Target, a DUF4351 domain-containing protein from Clostridia (possibly one domain of it): MFAIGYKEGKQQGQELVAKTILALKEKMFNGDVPKIMDMMNIPQADRTFYLEEINKLEEKQDKQHKRRQ

Starting binder, a 123-residue nanobody: QVQLQESGGGLVQAGSSLRLACAATGSIKFLLMMGWYRQAPGKQRGMVAIIMFNGKIQYADSVKGRFTISRDNAKNTVYLQMNSLKPEDTATYYCHAVIALRLGGEVTIDEYWGQGTQVTVSS

Backbone model:
């Protein structure tokens, strides 16, 4: 039971971090993602992962604004 | 539902100290960032101090060394200790927070503002 809760907490934590970066990009810091990651103390080793997660989130938003014909 | 309530403003002489407090209440999953902004008449609202969930702090250059932001995580409260106050610090001070909520299994992140508290520093 502990291992299951830990795994879910890690995935929820990563989702929260990615959504936080994207929300701050949209609302604050003039969209400066490197600055946002510095303020959040995102380790360099994790930044490629979070950049990819942000791109996935932005792609979902863009699909909701499909182009018309 | 999130509300921010400021307190601690007032009228003081130059060189005095004040301590502002802002309590966040409501259905809060995570406080991602809290801080203070200020607006003087004829000026735009500007950042004074912010503190991130991880404890990282940023100050405006004009207040470094005089103001200290801190947070009580158990009370969802942020404080601004303002020392060596100057007439130029006169402004309405607004509490600001970026908060994560969980609604129906979805994480939603939004910003919230307090009503403001007046700080007036006379010479």
């Amino acid at each position: 039971m502990f291992a299951i809760g830990y795994k879910e907490g890690k995935q929820q934590g990563q989702e929260l971090v990615a959504k936080t970066i994207l929300a701050l990009k949209e609302k604050m810091f003039n969209g400066d993602v490197p600055k946002i990651m510095d303020m959040m103390n995102i380790p360099q080793a994790d930044r490629t992962f979070y950049l990819e997660e942000i791109n996935k989130l932005e792609e979902k938003q863009d699909k909701q604004h499909k182009r018309r014909q | 539902q999130v509300q921010l309530q400021e307190s601690g403003g007032g009228l003081v002489q130059a060189g005095s100290s004040l301590r502002l407090a802002c309590a966040a209440t409501g259905s809060i999953k995570f406080l991602l960032m809290m801080g203070w902004y200020r607006q003087a008449p004829g000026k735009q609202r500007g950042m004074v101090a912010i503190i991130m969930f991880n404890g990282k702090i940023q100050y405006a250059d004009s207040v470094k060394g005089r103001f200290t932001i801190s947070r009580d995580n158990a009370k969802n409260t942020v404080y601004l200790q303002m020392n060596s106050l100057k007439p130029e610090d006169t402004a309405t001070y607004y509490c600001h927070a970026v908060i994560a909520l969980r609604l129906g299994g979805e994480v939603t992140i939004d910003e919230y503002w307090g009503q403001g508290t007046q700080v007036t520093v006379s010479s």

The site comprises helical target residues between Leu16 and Met40, together with the loop residues Met28, Phe29 and Asn41. At the start, the binder's CDR1 touches target Leu16, Thr20 and Met28, CDR2 covers Phe29 and Asp38 to Asn41, and CDR3 lies along the stretch from Lys19 to Met28. Numbering is sequential along each chain and follows no antibody scheme.

All structures, and all judgments of whether binding rises, falls or holds, are computed rather than measured. Each variant is one swap in the incumbent, the best binder so far.

## Variant 1: Gln58Asp

Gln58, in CDR2, only grazes target Phe29, Lys35 and Met39. For the Gln58Asp variant, we would expect stronger binding than the starting design's. Asp58 forms a salt bridge with Lys35 and rests against Met39, so the gain likely comes from pairing a negative charge with a nearby lysine. This variant becomes the incumbent.

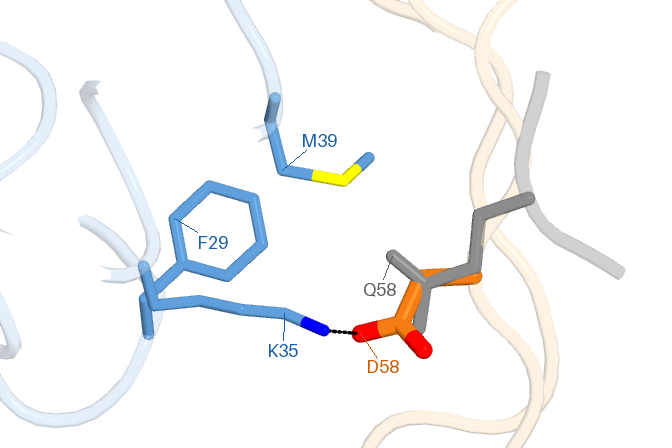
Gln58Asp with target Phe29, Lys35 and Met39; in close-ups the old side chain is gray, the new one orange and target residues blue. The close-ups each come from a single predicted structure, whose polar contacts are dashed; the description keeps to bonds found in a majority of the models.

## Variant 2: Val107Asp

Val107, in CDR3, lies against target Leu16. With Val107Asp in place, the binder is predicted to bind much as before. Asp107 finds no stable partner, and binder Phe30 loses touch with target Ile4. These hydrophobic contacts appear to contribute little, and the incumbent stays.

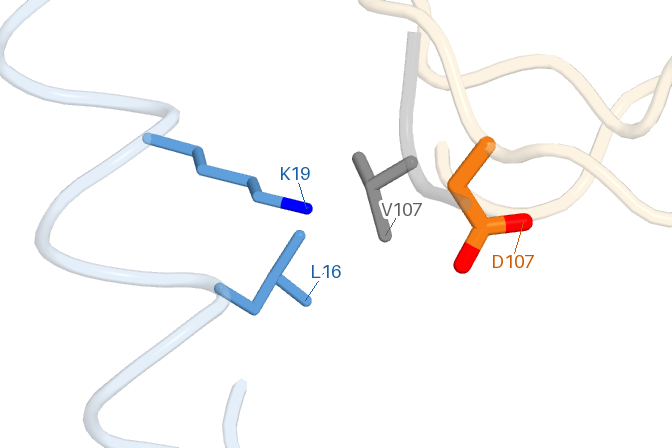
Val107Asp with target Leu16 and Lys19.

## Variant 3: Met52Phe

Met52, in CDR2, packs against target Met39. Set against the incumbent, the Met52Phe variant is predicted to bind more weakly. No reliable pose emerges, so contacts cannot explain the loss. A rigid ring may fit poorly where a flexible methionine sat.

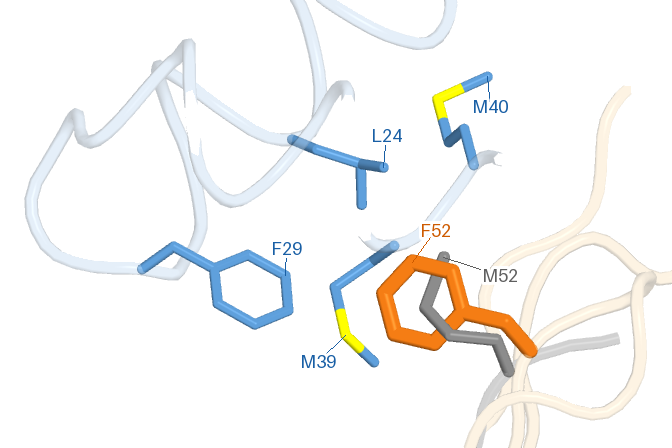
Met52Phe with target Leu24, Phe29, Met39 and Met40.

## Variant 4: Ile50Tyr

Ile50, in CDR2, touches target Met28 and Phe29. Per the model, Ile50Tyr probably lowers affinity. Tyr50 contacts Met39 instead, while binder Asp58 loses its hold on that residue. The hydrogen bond from binder Lys56 to target Asn41 also goes, as does the contact of binder Phe30 with target Ile4. The large ring seems to crowd its neighbors.

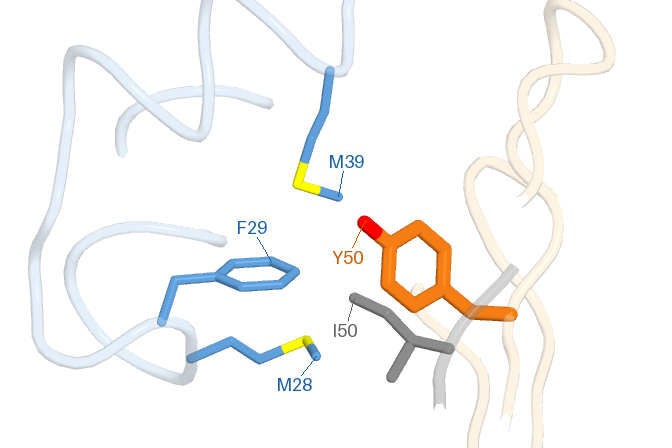
Ile50Tyr with target Met28, Phe29 and Met39.

## Variant 5: Asn54Phe

Asn54, in CDR2, hydrogen-bonds to the backbone of target Met39. The Asn54Phe variant is expected to bind less well than the incumbent. Phe54, whose side chain cannot make that bond, reaches target Met1 and Ile4. Binder Lys56 gains packing against target Asn41 but loses its bond to the Asp38 backbone. The new packing evidently does not make up for these polar anchors.

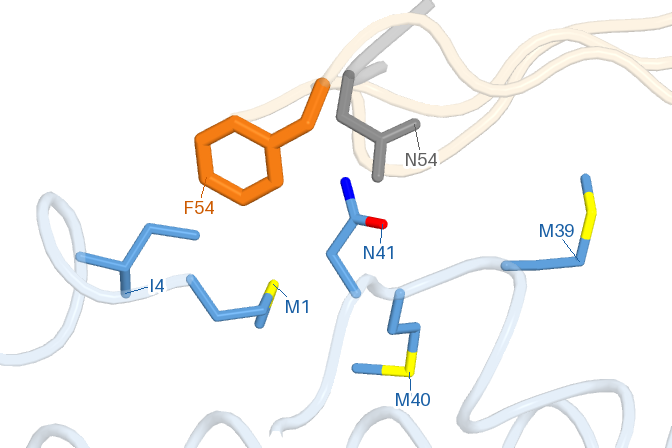
Asn54Phe with target Met1, Ile4, Met39, Met40 and Asn41.

## Variant 6: Met52Val

This swap puts a short, branched side chain in place of the CDR2 methionine that meets target Met39. Once Met52Val is made, the binder is predicted to hold the target more loosely. The pose is again too uncertain to interpret. Since both a larger and a smaller hydrophobic residue fall short, methionine's reach and flexibility may be what matters.

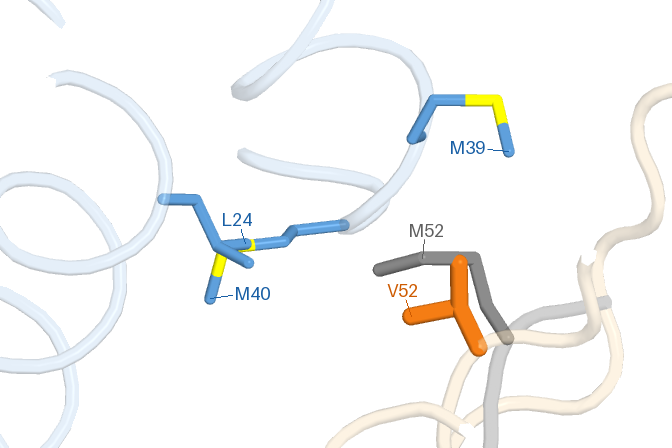
Met52Val with target Leu24, Met39 and Met40.

## Variant 7: Phe53Leu

Phe53, in CDR2, touches target Met40 in the starting design but has no lasting contact in the incumbent. The Phe53Leu variant and the incumbent are predicted to bind about equally. Leu53 is just as unengaged, which suggests that the ring is dispensable. The swap is not kept.

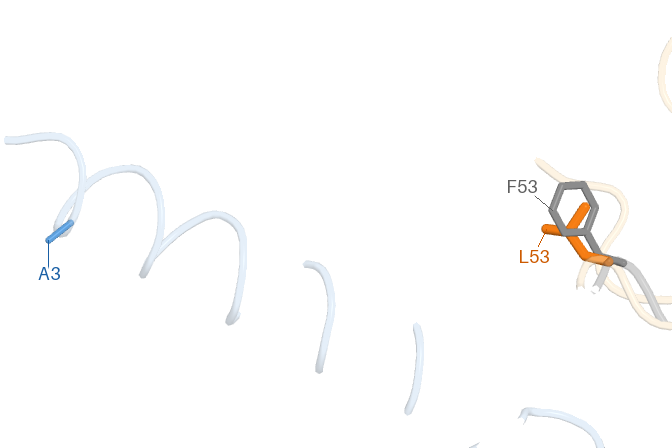
Phe53Leu with target Ala3.

## Variant 8: Arg102Ala

Arg102, in CDR3, has no consistent partner on the target. According to the model, Arg102Ala probably leaves affinity unchanged. Ala102 has no partner either, so the long, charged side chain apparently adds little. The incumbent is retained.

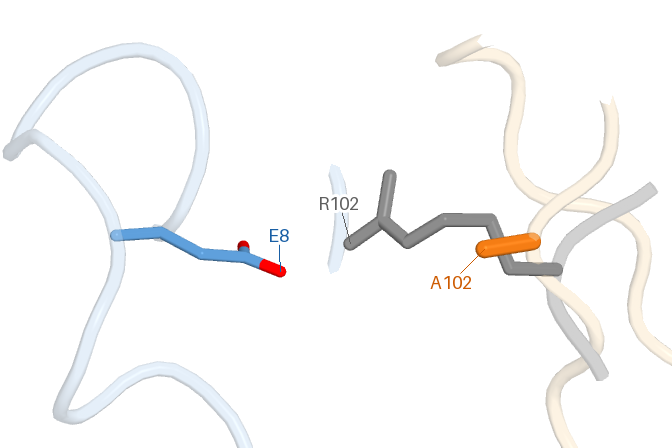
Arg102Ala with target Glu8.

## Variant 9: Ile109Gln

Ile109, in CDR3, sits on target Thr20 and Ala23. For Ile109Gln, we would expect weaker binding than the incumbent's. Gln109 keeps Ala23, leaves Thr20, touches Lys27 and hydrogen-bonds to target Glu26. The backbone of binder Gly105 gains a bond to target Lys19, while binder Phe30 loses target Ile4. Exposed hydrogen bonds compete with water, and these probably fail to replace the isoleucine's nonpolar fit over two small helix residues.

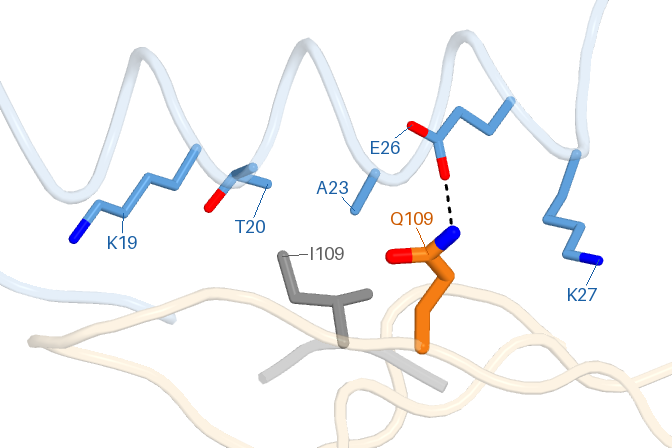
Ile109Gln with target Lys19, Thr20, Ala23, Glu26 and Lys27.

## Variant 10: Ile50Pro

Proline replaces the CDR2 isoleucine that contacts target Met28 and Phe29. Carrying Ile50Pro, the binder is predicted to bind about as it did before. Pro50 retains Met28, and binder Asp58 takes over the contact with Phe29. A compact nonpolar residue seems sufficient here, though Ile50 stays in the incumbent.

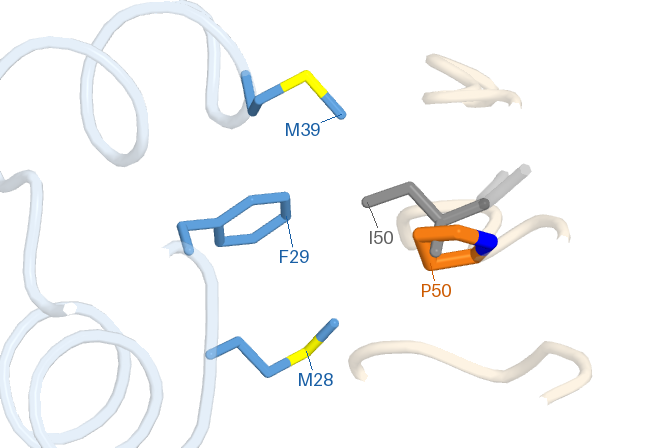
Ile50Pro with target Met28, Phe29 and Met39.

## Variant 11: Phe30Lys

Phe30, in CDR1, rests on target Ala3 and Ile4. Between the Phe30Lys variant and the incumbent, predicted binding is about even. Lys30 makes no persistent contact, implying that this packing near the target's N-terminus is peripheral. The swap is not carried forward.

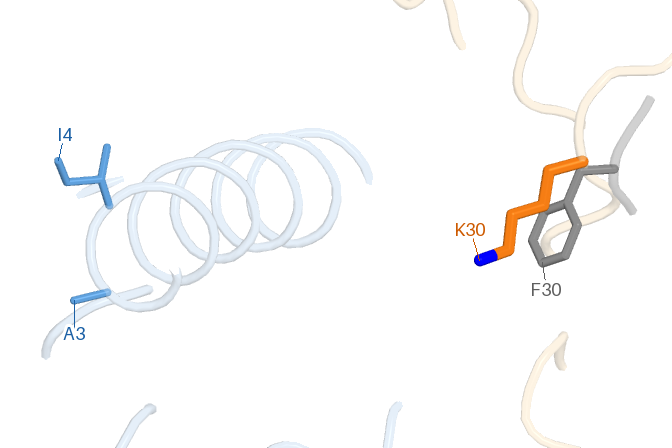
Phe30Lys with target Ala3 and Ile4.

## Variant 12: Glu111Asp

Glu111, in CDR3, lies against target Lys27. Per the model, Glu111Asp probably boosts affinity. Asp111 touches the same residue, so the contacts do not explain the gain. The shorter side chain may hold its charge more favorably near the lysine. This variant becomes the incumbent, with Asp58 and Asp111.

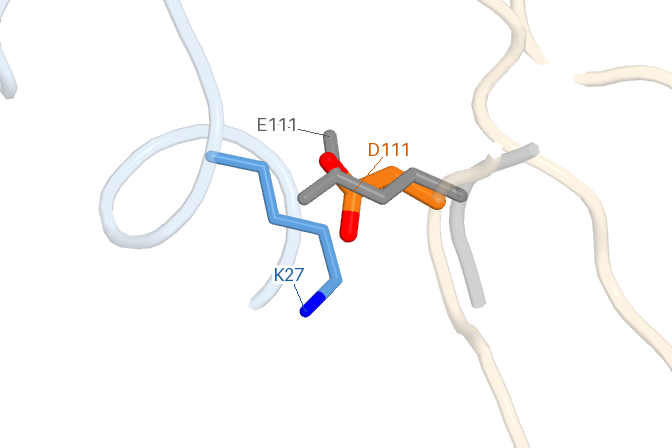
Glu111Asp with target Lys27.

## Variant 13: Met52Phe with Asp111 present

Met52 still packs against target Met39 in the updated incumbent. For Met52Phe in this background, we would expect far weaker binding. Phe52 touches target Leu24, Phe29, Met39 and Met40, but three CDR3 contacts disappear: binder Val98 with target Met28, Leu103 with target Leu16, and Val107 with target Lys19. The ring may wedge into the hydrophobic patch and displace the rest of the binder. More contacts at one position need not mean a better interface.

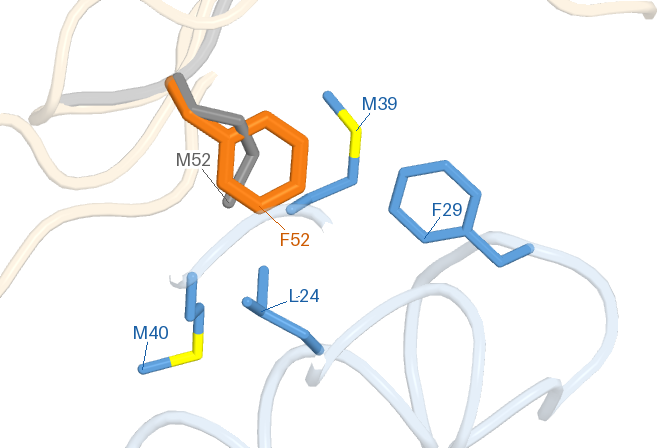
Met52Phe with target Leu24, Phe29, Met39 and Met40.

## Variant 14: Leu103Trp

Leu103, in CDR3, contacts target Leu16. With Leu103Trp introduced, the binder is predicted to bind about as tightly as before. Trp103 keeps Leu16 and adds target Ile4, while binder Ile109 loses target Thr20. The gain and loss may cancel, and the incumbent stands.

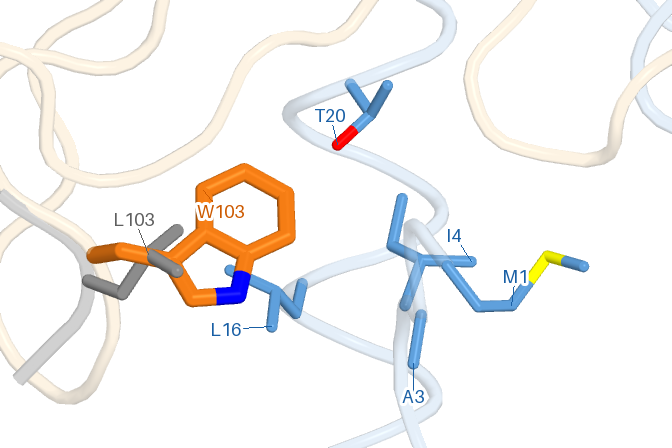
Leu103Trp with target Met1, Ala3, Ile4, Leu16 and Thr20.

## Variant 15: Met33Val

Met33, in CDR1, packs against target Met28. Compared with the incumbent, the Met33Val variant is predicted to bind more tightly. Val33 has the same partner, leaving the cause unclear from contacts alone. A small, branched side chain may meet Met28 with less crowding and less freedom to lose. The new incumbent carries Val33, Asp58 and Asp111.

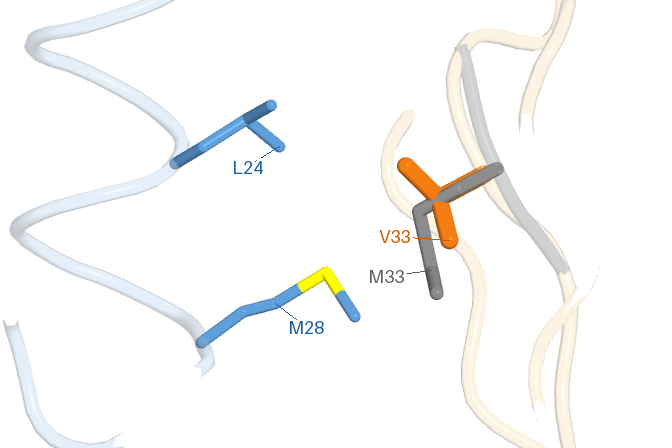
Met33Val with target Leu24 and Met28.

## Variant 16: Asp111Glu

In the current incumbent, CDR3 Asp111 both packs against target Lys27 and forms a salt bridge with it. By the model's account, Asp111Glu probably has little effect on affinity. Glu111 keeps the packing, but neither it nor binder Asp110 bridges to Lys27. The contacts do not explain why this costs so little. Aspartate's earlier advantage may be small or depend on the background, and Asp111 is retained.

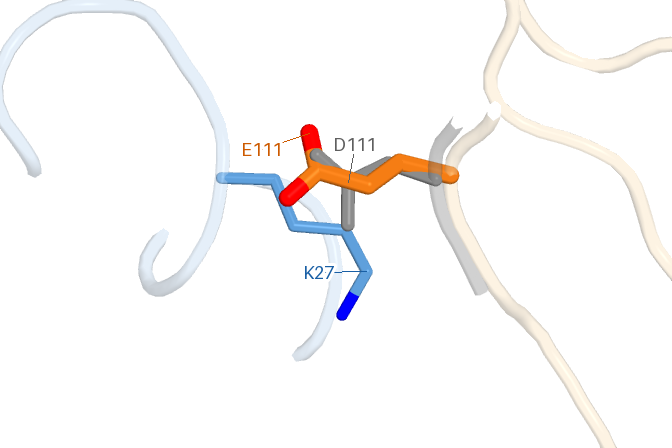
Asp111Glu with target Lys27.

## Variant 17: Ile50Glu

Ile50, in CDR2, still touches target Met28 and Phe29. For the Ile50Glu variant, we would expect binding weaker than the incumbent's. Glu50 keeps both contacts, and binder Met52 gains one with Phe29. The likely cost is placing a charge against a nonpolar surface. Together with the tyrosine and proline variants, this points to a position suited to compact, nonpolar residues.

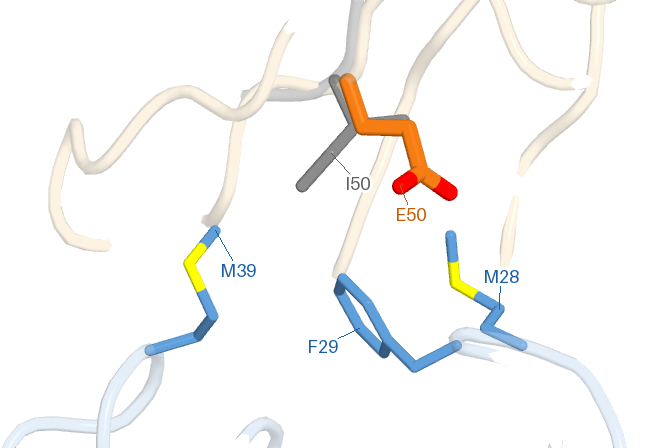
Ile50Glu with target Met28, Phe29 and Met39.

## The resulting design

The best design overall is variant 15, which combines Met33Val, Gln58Asp and Glu111Asp. It has a confidently modelled interface and is predicted to bind far better than the starting nanobody.

Final sequence: QVQLQESGGGLVQAGSSLRLACAATGSIKFLLVMGWYRQAPGKQRGMVAIIMFNGKIDYADSVKGRFTISRDNAKNTVYLQMNSLKPEDTATYYCHAVIALRLGGEVTIDDYWGQGTQVTVSS

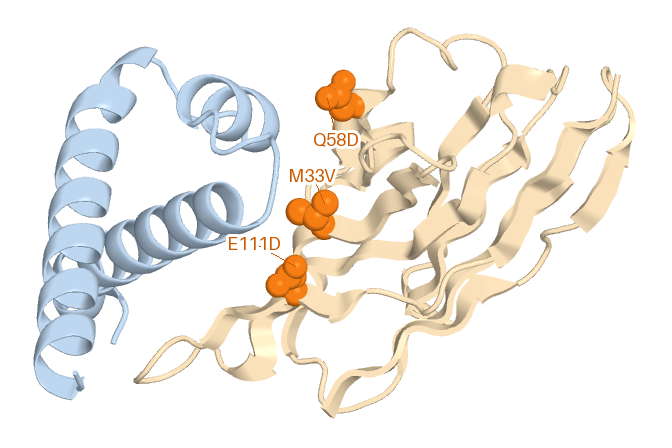
The whole final complex, with the target pale blue, the binder pale orange and the side chains that differ from the start shown as orange spheres.

## What the target wants

The predictions favor closely fitted nonpolar side chains over the target's hydrophobic surface. On the binder, that means valine at 33 against target Met28, a compact residue at 50 by Met28 and Phe29, methionine at 52 against Met39, and isoleucine at 109 over Thr20 and Ala23. Binder Leu32, His96 and Val98 also pack against this surface but are untested.

Around that core, the predictions favor specific polar partners. Binder Asp58 pairs with target Lys35, and Asp110 and Asp111 with target Lys27, although Asp110 is untested and glutamate at 111 does about as well in the final background. Binder Asn54 and the untested Lys56 hydrogen-bond to the target backbone at Met39 and Asp38, respectively.

The swaps to avoid, by these predictions, are aromatic rings at binder positions 50, 52 and 54, valine at 52, a negative charge at 50 and a polar replacement such as glutamine at 109. Positions 30, 53, 102, 103 and 107 each tolerate the one swap tried, and extra packing near the target's N-terminus brings no predicted benefit.